The target was a DUF4325 domain-containing protein from Streptococcus.

Target sequence: MKRIELEFEDKTLIGLYGRSFGINVFDKQVKNEAKDESKVILVFPRYIETVGSSFAQGLLSEDLERFGYEYVRNKYQIVSETKGFEKQFWRGFVNE

Starting minibinder, 81 residues: SMRQRFKDGVKSMKEQLKGFDTKAEVMELAQHLLVFFKENAKLAGGFYDELKVLIKELKKENNVEIQKEKLSALMQRVIEN

Structure prediction before any mutation:
Amino acid sequence: MKRIELEFEDKTLIGLYGRSFGINVFDKQVKNEAKDESKVILVFPRYIETVGSSFAQGLLSEDLERFGYEYVRNKYQIVSETKGFEKQFWRGFVNE
Amino acid sequence: SMRQRFKDGVKSMKEQLKGFDTKAEVMELAQHLLVFFKENAKLAGGFYDELKVLIKELKKENNVEIQKEKLSALMQRVIEN
Repeated sequence: MKRIELEFEDKTLIGLYGRSFGINVFDKQVKNEAKDESKVILVFPRYIETVGSSFAQGLLSEDLERFGYEYVRNKYQIVSETKGFEKQFWRGFVNE
Repeated sequence: SMRQRFKDGVKSMKEQLKGFDTKAEVMELAQHLLVFFKENAKLAGGFYDELKVLIKELKKENNVEIQKEKLSALMQRVIEN
């Protein structure tokens, strides 16, 4: 099980928005570390209080396109000190 | 200060807006900004109602660059207030 502590240069960020931003964070901080791992824990800093659906979809888009929702839901665990953050993160992946 | 932190949060969201390519991204940020204003109602003041009106306008707009410009302008006024 691989634990990845995400970091953002702008410490005034309170929310993560935008698909291309998600893709960039995956490419820079997740892709190589998650390669060949069956379980990955993504830890979000406490200063990040919200996450947009487009960001979350962008972040996991490569694995979603290749392997589908069930694979991604089982591989990635979302951890944050912000209450309800995990639910926010996965909200955009439920297509109804 | 609480006021400066509120303005910094709006400023940070305004910077992220620059990278958006779709209406969906703009609308998602606008809705979150509305929640952020509601959670900070005293600091947001009359901008809460202005944003509600703007969101209705943005729903009708399909030109992403116009959407970004309008939302950015409101956010800038909040930052400068």

All structures and binding outcomes here were computed predictions of interface quality, and none was measured by experiment.

Incorporating E25Q and L29Y, both in the binder's second helix, was predicted to reduce affinity sharply. In the starting design, which served as the template, E25 lay against target G18 and hydrogen-bonded to the backbone of target R19, while L29 rested on target Y17. The variant could not be placed reliably on the target. Losing the charge may have weakened the backbone bond, or the bulkier tyrosine may have crowded the target's ring.

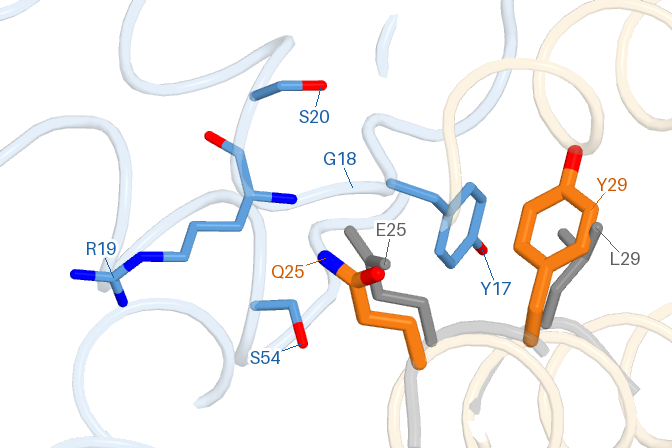
E25Q and L29Y are overlaid on the template's pose near target Y17, G18 and R19, with old side chains gray, new ones orange and target residues blue. Throughout, dashed lines are the polar contacts of just the one model drawn; only those that persist from model to model count as bonds in the text.

After G9L in the first helix and F36G in the second, the binder was expected to bind far more loosely. Both positions had faced target I14, which G9 grazed and F36 packed against. No dependable complex emerged. Leucine may have been too large for the space, while glycine removed a hydrophobic contact and could have loosened its helix.

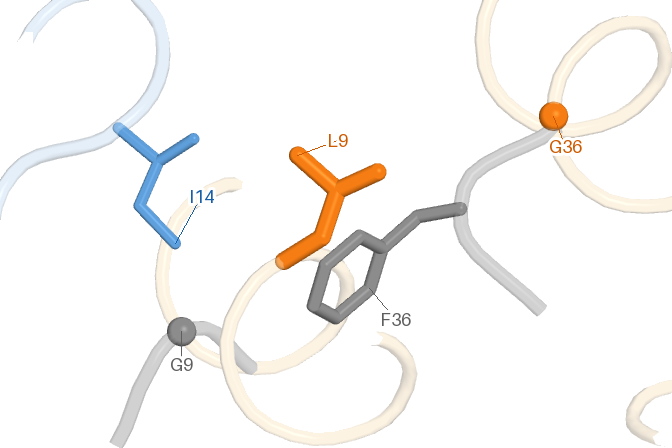
G9L and F36G are shown beside target I14.

With R5F, E25D and F36L, the modelled association deteriorated severely, leaving no well-defined binding mode. R5, in the first helix, had made no lasting target contact, so the other replacements were the likelier causes. Aspartate kept the charge of E25 but may have fallen short of the target's R19 backbone, and leucine offered target I14 less surface than phenylalanine had.

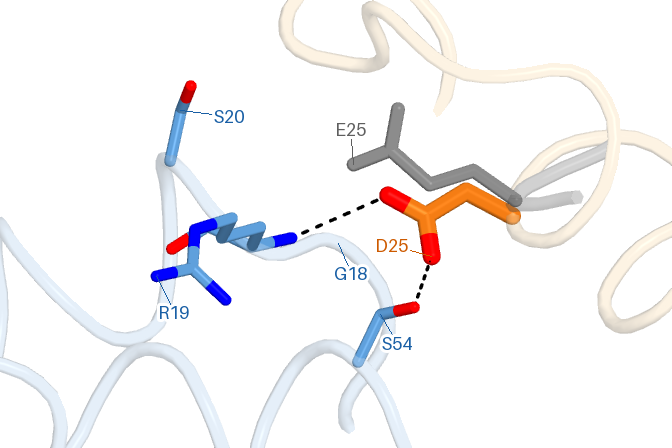
E25D is shown with target G18, R19, S20 and S54.

With D8Y, E25D and H32Y, the binder was predicted to grip the target much worse. D8 had contacted target T12 from the first helix, and H32, in the second, had both packed against and hydrogen-bonded to target Y17. A tyrosine would struggle to reproduce that histidine's geometry, but with E25 also shortened and the docking uncertain, the cause could not be isolated.

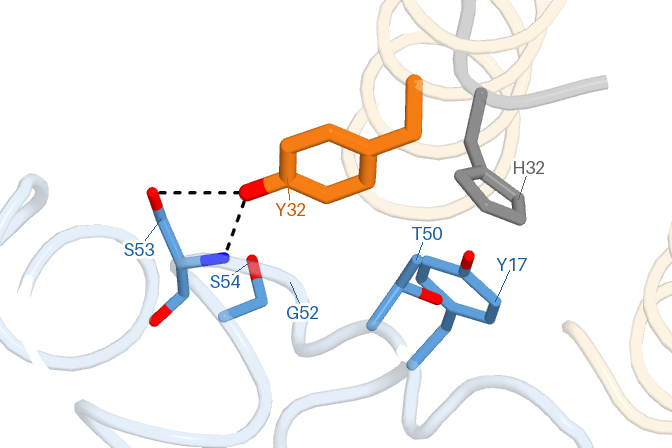
H32Y is shown with target Y17, T50 and G52 to S54.

Following R5A, D8T and E25K, the binder was expected to bind far less tightly, and its position on the target was unresolved. Lysine's side chain cannot accept a backbone hydrogen bond as glutamate's can, and it would bring positive charge toward target R19. Threonine, a modest helix former, might also have disturbed the contact between D8 and target T12.

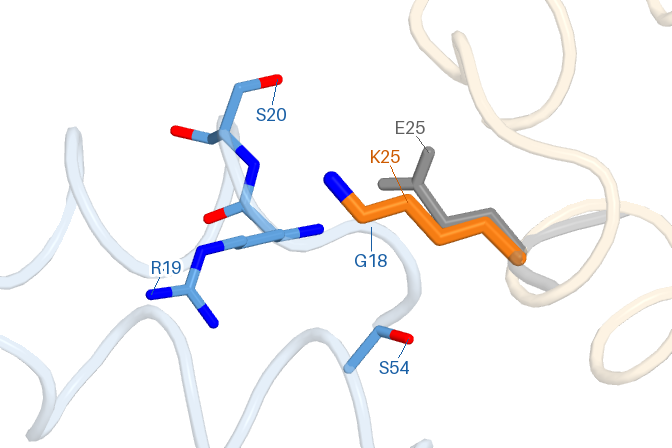
E25K is overlaid on the template's pose near target G18, R19 and S54.

In the design carrying S12G, F20D and E25L, predicted recognition of the target was much poorer than in the template. S12 had touched target L13 from the first helix, and F20, in the following loop, had covered target Y17 and G18. No credible arrangement remained. Replacing an aromatic ring with a charge, and the hydrogen-bonding E25 with a hydrocarbon, plausibly mismatched both sites; the effect of S12G could not be separated.

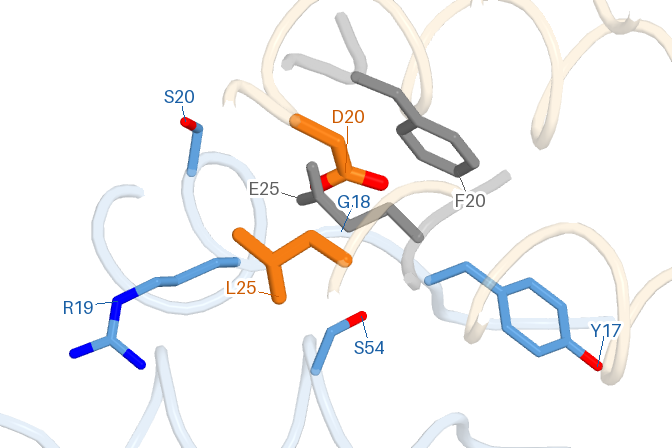
E25L and F20D are shown near target Y17, G18 and R19.

Incorporating D8E and M13R in the first helix was predicted to cut affinity heavily. D8 had rested against target T12, and M13 had only brushed target I14. The variant gave no trustworthy geometry to inspect, but a charged arginine beside that hydrophobic side chain seemed more disruptive than a slightly longer acid at position 8.

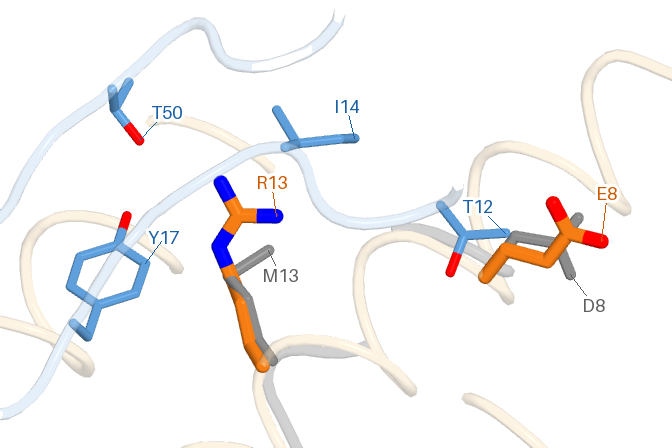
M13R and D8E are shown with target T12, I14, Y17 and T50.

After E28D and L29G in the second helix, the binder was computed to bind much more loosely, with no settled orientation. E28 had nestled against target G52 and S53, hydrogen-bonding to the backbone of target S53 and S54 and to the S53 side chain. A carboxylate suits the exposed amides at the start of a helix, and aspartate may not have reached them. Glycine also removed the side chain that had met target Y17.

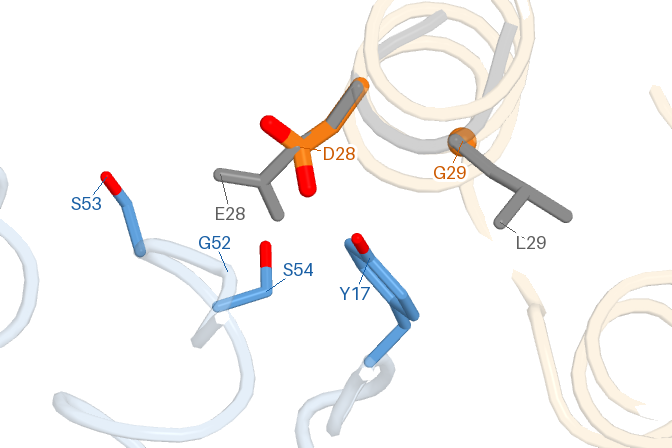
E28D and L29G are overlaid on the template's pose near target Y17 and G52 to S54.

With T22S, the predicted association seemed to hold. Neither threonine nor serine at this binder loop position made a persistent target contact, so the missing methyl group apparently mattered little. The replacement was not carried forward.

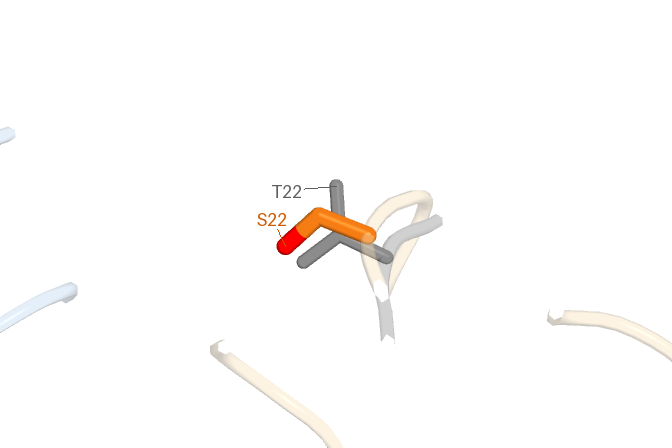
T22S is shown with no target residue close enough to draw.

With Q16S, F20L and E28R, the binder's modelled grip was far worse. Q16, in the first helix, had leaned on target L13 and hydrogen-bonded to the backbone of target G15 and Y17, probably beyond a serine's reach. Leucine removed the loop's aromatic ring, and arginine reversed the charge facing target S53 and S54. Any of these could have explained why no reliable complex formed.

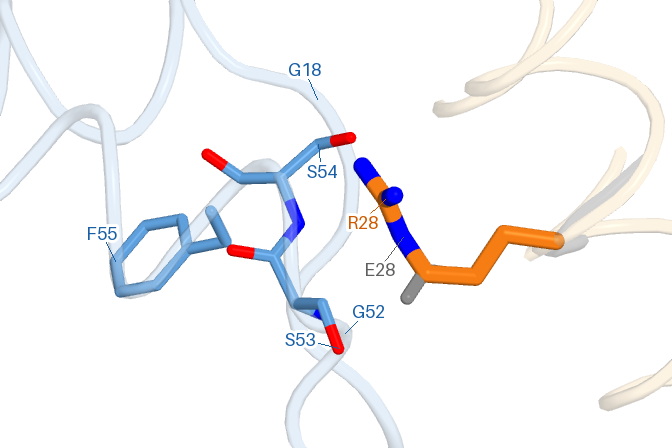
E28R is overlaid on the template's pose near target G18 and G52 to F55.

Following R5K, F20Y and F36L, the binder was predicted to bind much less tightly and could not be positioned with confidence. These were fairly conservative replacements that spared the hydrogen-bonding residues. The added hydroxyl at position 20 may have fitted poorly against target Y17 and G18, or losing the ring at position 36 may have uncovered target I14.

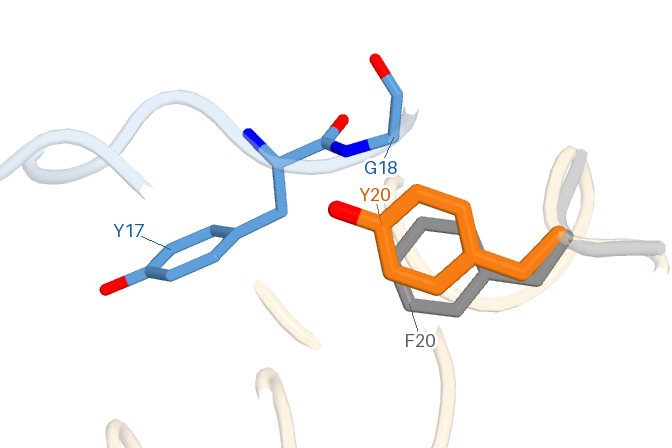
F20Y is overlaid on the template's pose beside target Y17 and G18.

In the R5K, E25Y and L29N design, computed recognition was far poorer than in the template, and the binding mode was again undefined. Tyrosine was probably an awkward substitute for the carboxylate at the target's R19 backbone. Polar asparagine was likewise ill suited to the hydrophobic contact that L29 had made with target Y17.

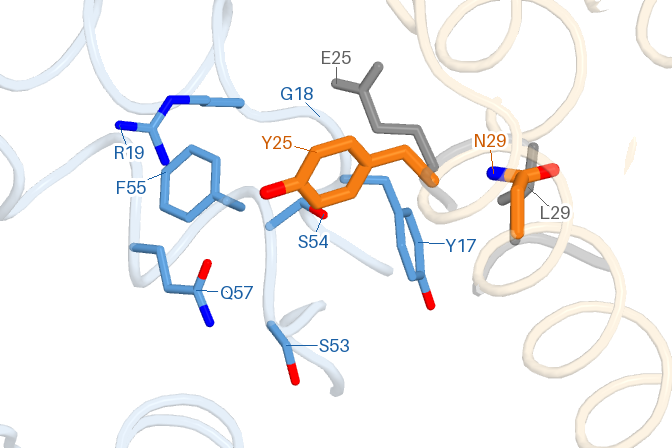
E25Y and L29N are overlaid on the template's pose near target Y17, R19 and S54.

Incorporating R5K and G9S left predicted affinity about the same. Lysine, like arginine, found no stable partner on the target, while S9 skimmed target T12 as well as I14. Elsewhere, binder S12 gained a hydrogen bond to target T12 and E28 gained contact with target Y17, without evident benefit. Position 9 thus appeared to tolerate a small side chain, but the starting design remained the template.

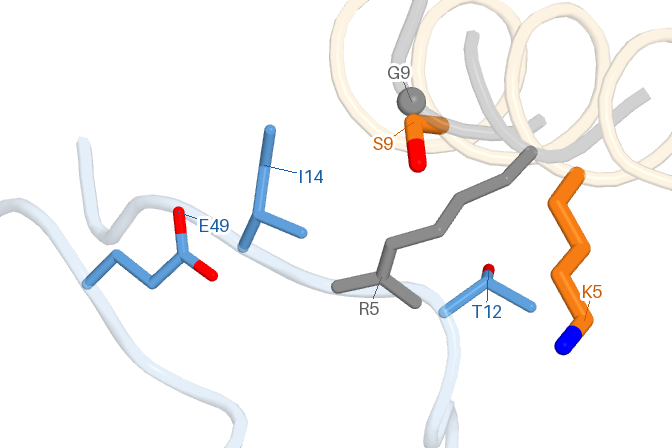
G9S and R5K are shown with target T12, I14 and E49.

After F20L, E28D and L29A, the binder was expected to bind far more loosely. Each replacement trimmed an interface side chain: F20 and L29 had both contacted target Y17, and E28 had reached target S53 and S54. No convincing fit survived, suggesting that keeping hydrophobicity and charge was insufficient without the original size and shape.

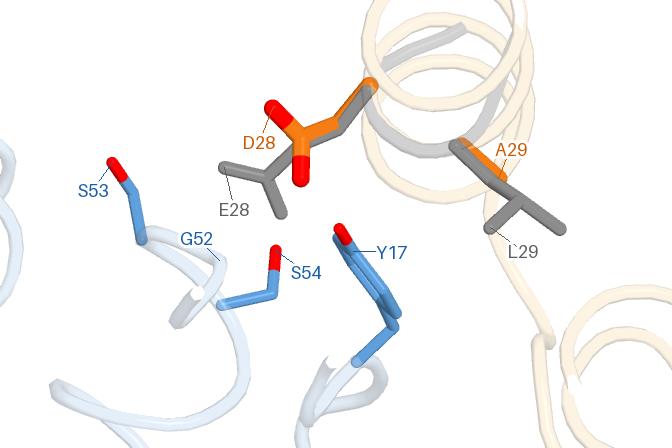
E28D and L29A are overlaid on the template's pose beside target Y17, G52, S53 and S54.

With Q16T and E25D, the predicted association deteriorated greatly, and the binder's placement became uncertain. Both original residues had used long polar side chains to reach the target backbone, Q16 at target G15 and Y17, and E25 at target R19. Their shorter replacements remained polar but may not have spanned those gaps.

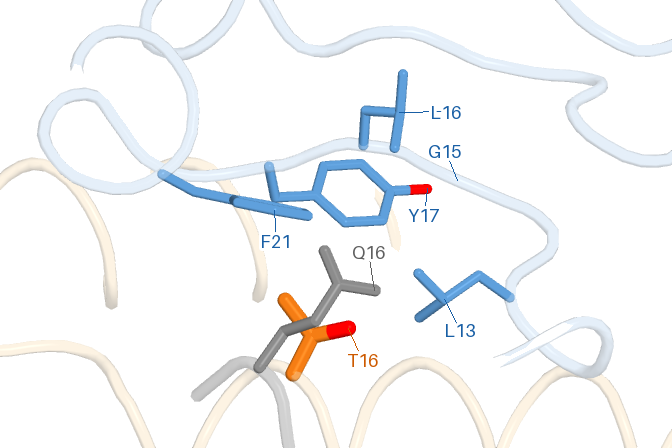
Q16T is shown with target L13, G15, Y17 and F21.

With F20L and E25K, the binder was computed to grip much worse, without a dependable docked structure. Leucine lacked the flat face that F20 had presented to target Y17 and G18, and lysine could not mimic the acid at the target's R19 backbone. Both had appeared in earlier unfavorable combinations, though neither had been tested alone.

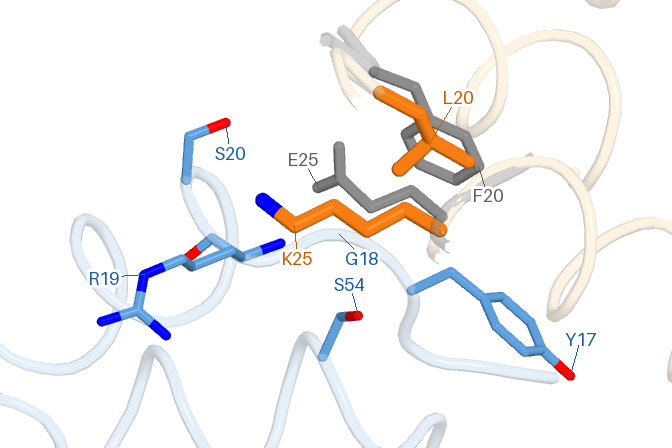
E25K and F20L are overlaid on the template's pose near target Y17, G18 and R19.

Following G9A, L17A and F36Y, the binder was predicted to bind more tightly than the template. A9 now packed against target I14, which glycine had only grazed, and Y36 preserved the aromatic contact with the same residue. Position 17, in the binder's first helix, had no consistent target contact before or after. Alanine at position 9 plausibly filled a small gap and steadied the helix, although credit could not be assigned to one replacement. This design became the template.

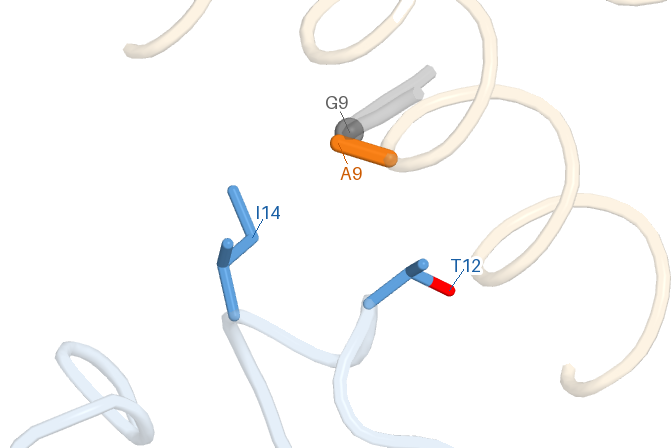
G9A is shown beside target T12 and I14.

In the design that added M27L and V35I, predicted recognition improved over the new template. Neither of these second-helix positions engaged the target steadily, with either the old or the new side chain, so the contacts did not explain the gain. An effect on the binder's own fold was possible. Both replacements were carried forward.

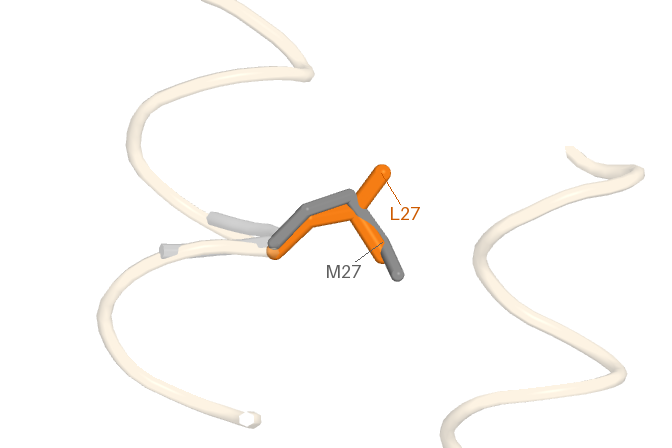
M27L is shown with no target residue near enough to include.

Incorporating S12G was predicted to boost affinity. In the template, S12 had hydrogen-bonded to target D10 and pressed against target L13. Glycine only brushed those residues, and binder Q16 also lost its contact with target L13. These losses offered no explanation for the gain, though removing the side chain might have let the helix sit more comfortably against the target loop. The replacement was kept, and its result alone suggested that F20D or E25L had caused the earlier setback, albeit on a different template.

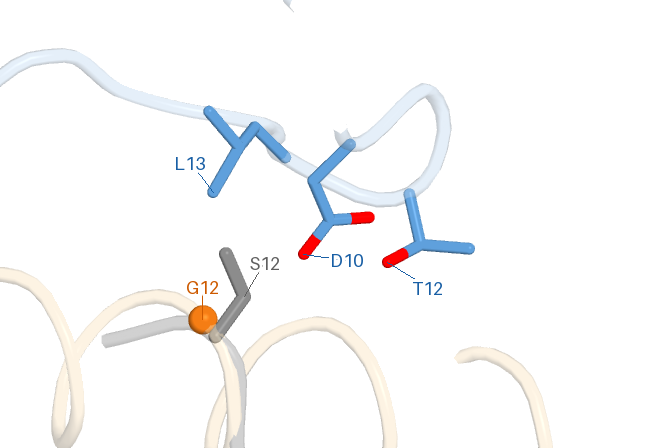
S12G is shown with target D10, T12 and L13.

The best design overall therefore carried G9A, S12G, L17A, M27L, V35I and F36Y. It had a confidently modelled interface and was predicted to bind far better than the starting design.

Final sequence: SMRQRFKDAVKGMKEQAKGFDTKAEVLELAQHLLIYFKENAKLAGGFYDELKVLIKELKKENNVEIQKEKLSALMQRVIEN

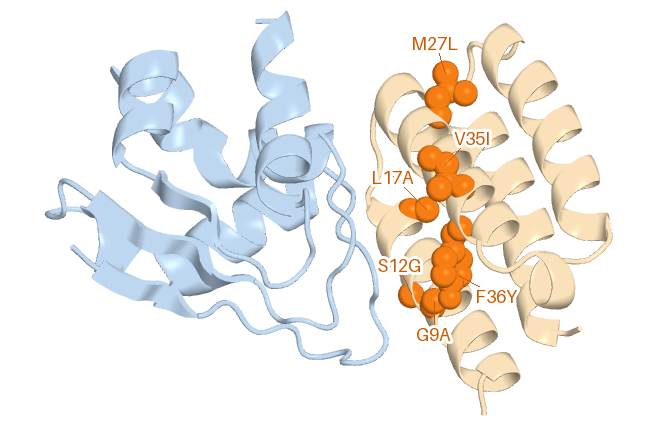
The final complex is shown with the target pale blue, the binder pale orange and side chains that differ from the start as orange spheres.

The predictions favored a binder that reached the target's exposed backbone with long polar side chains. In the final model, Q16 hydrogen-bonded to target G15 and Y17 while lying against target F21, E25 bonded to target R19 while touching target S54, and E28 capped the target helix at S53 and S54. Around target Y17, the favored set was an aromatic F20, a hydrophobic L29 and a hydrogen-bonding H32. Target I14 was covered by a small A9, a nonpolar M13 and an aromatic Y36, with D8 resting on target T12 nearby. Glycine was preferred to serine at binder position 12 in the improved template.

The replacements to avoid, on these predictions, were those that shortened binder Q16, E25 or E28, removed or reversed the glutamates' charges, altered the residues around target Y17, or took away the ring at position 36. Bulk at position 9 and charge at position 13 were also suspect. Every large loss involved several replacements at once, so these individual cautions remained inferences. The predicted gains came from leaving the backbone hydrogen bonds and the cluster around target Y17 intact while making modest changes around them.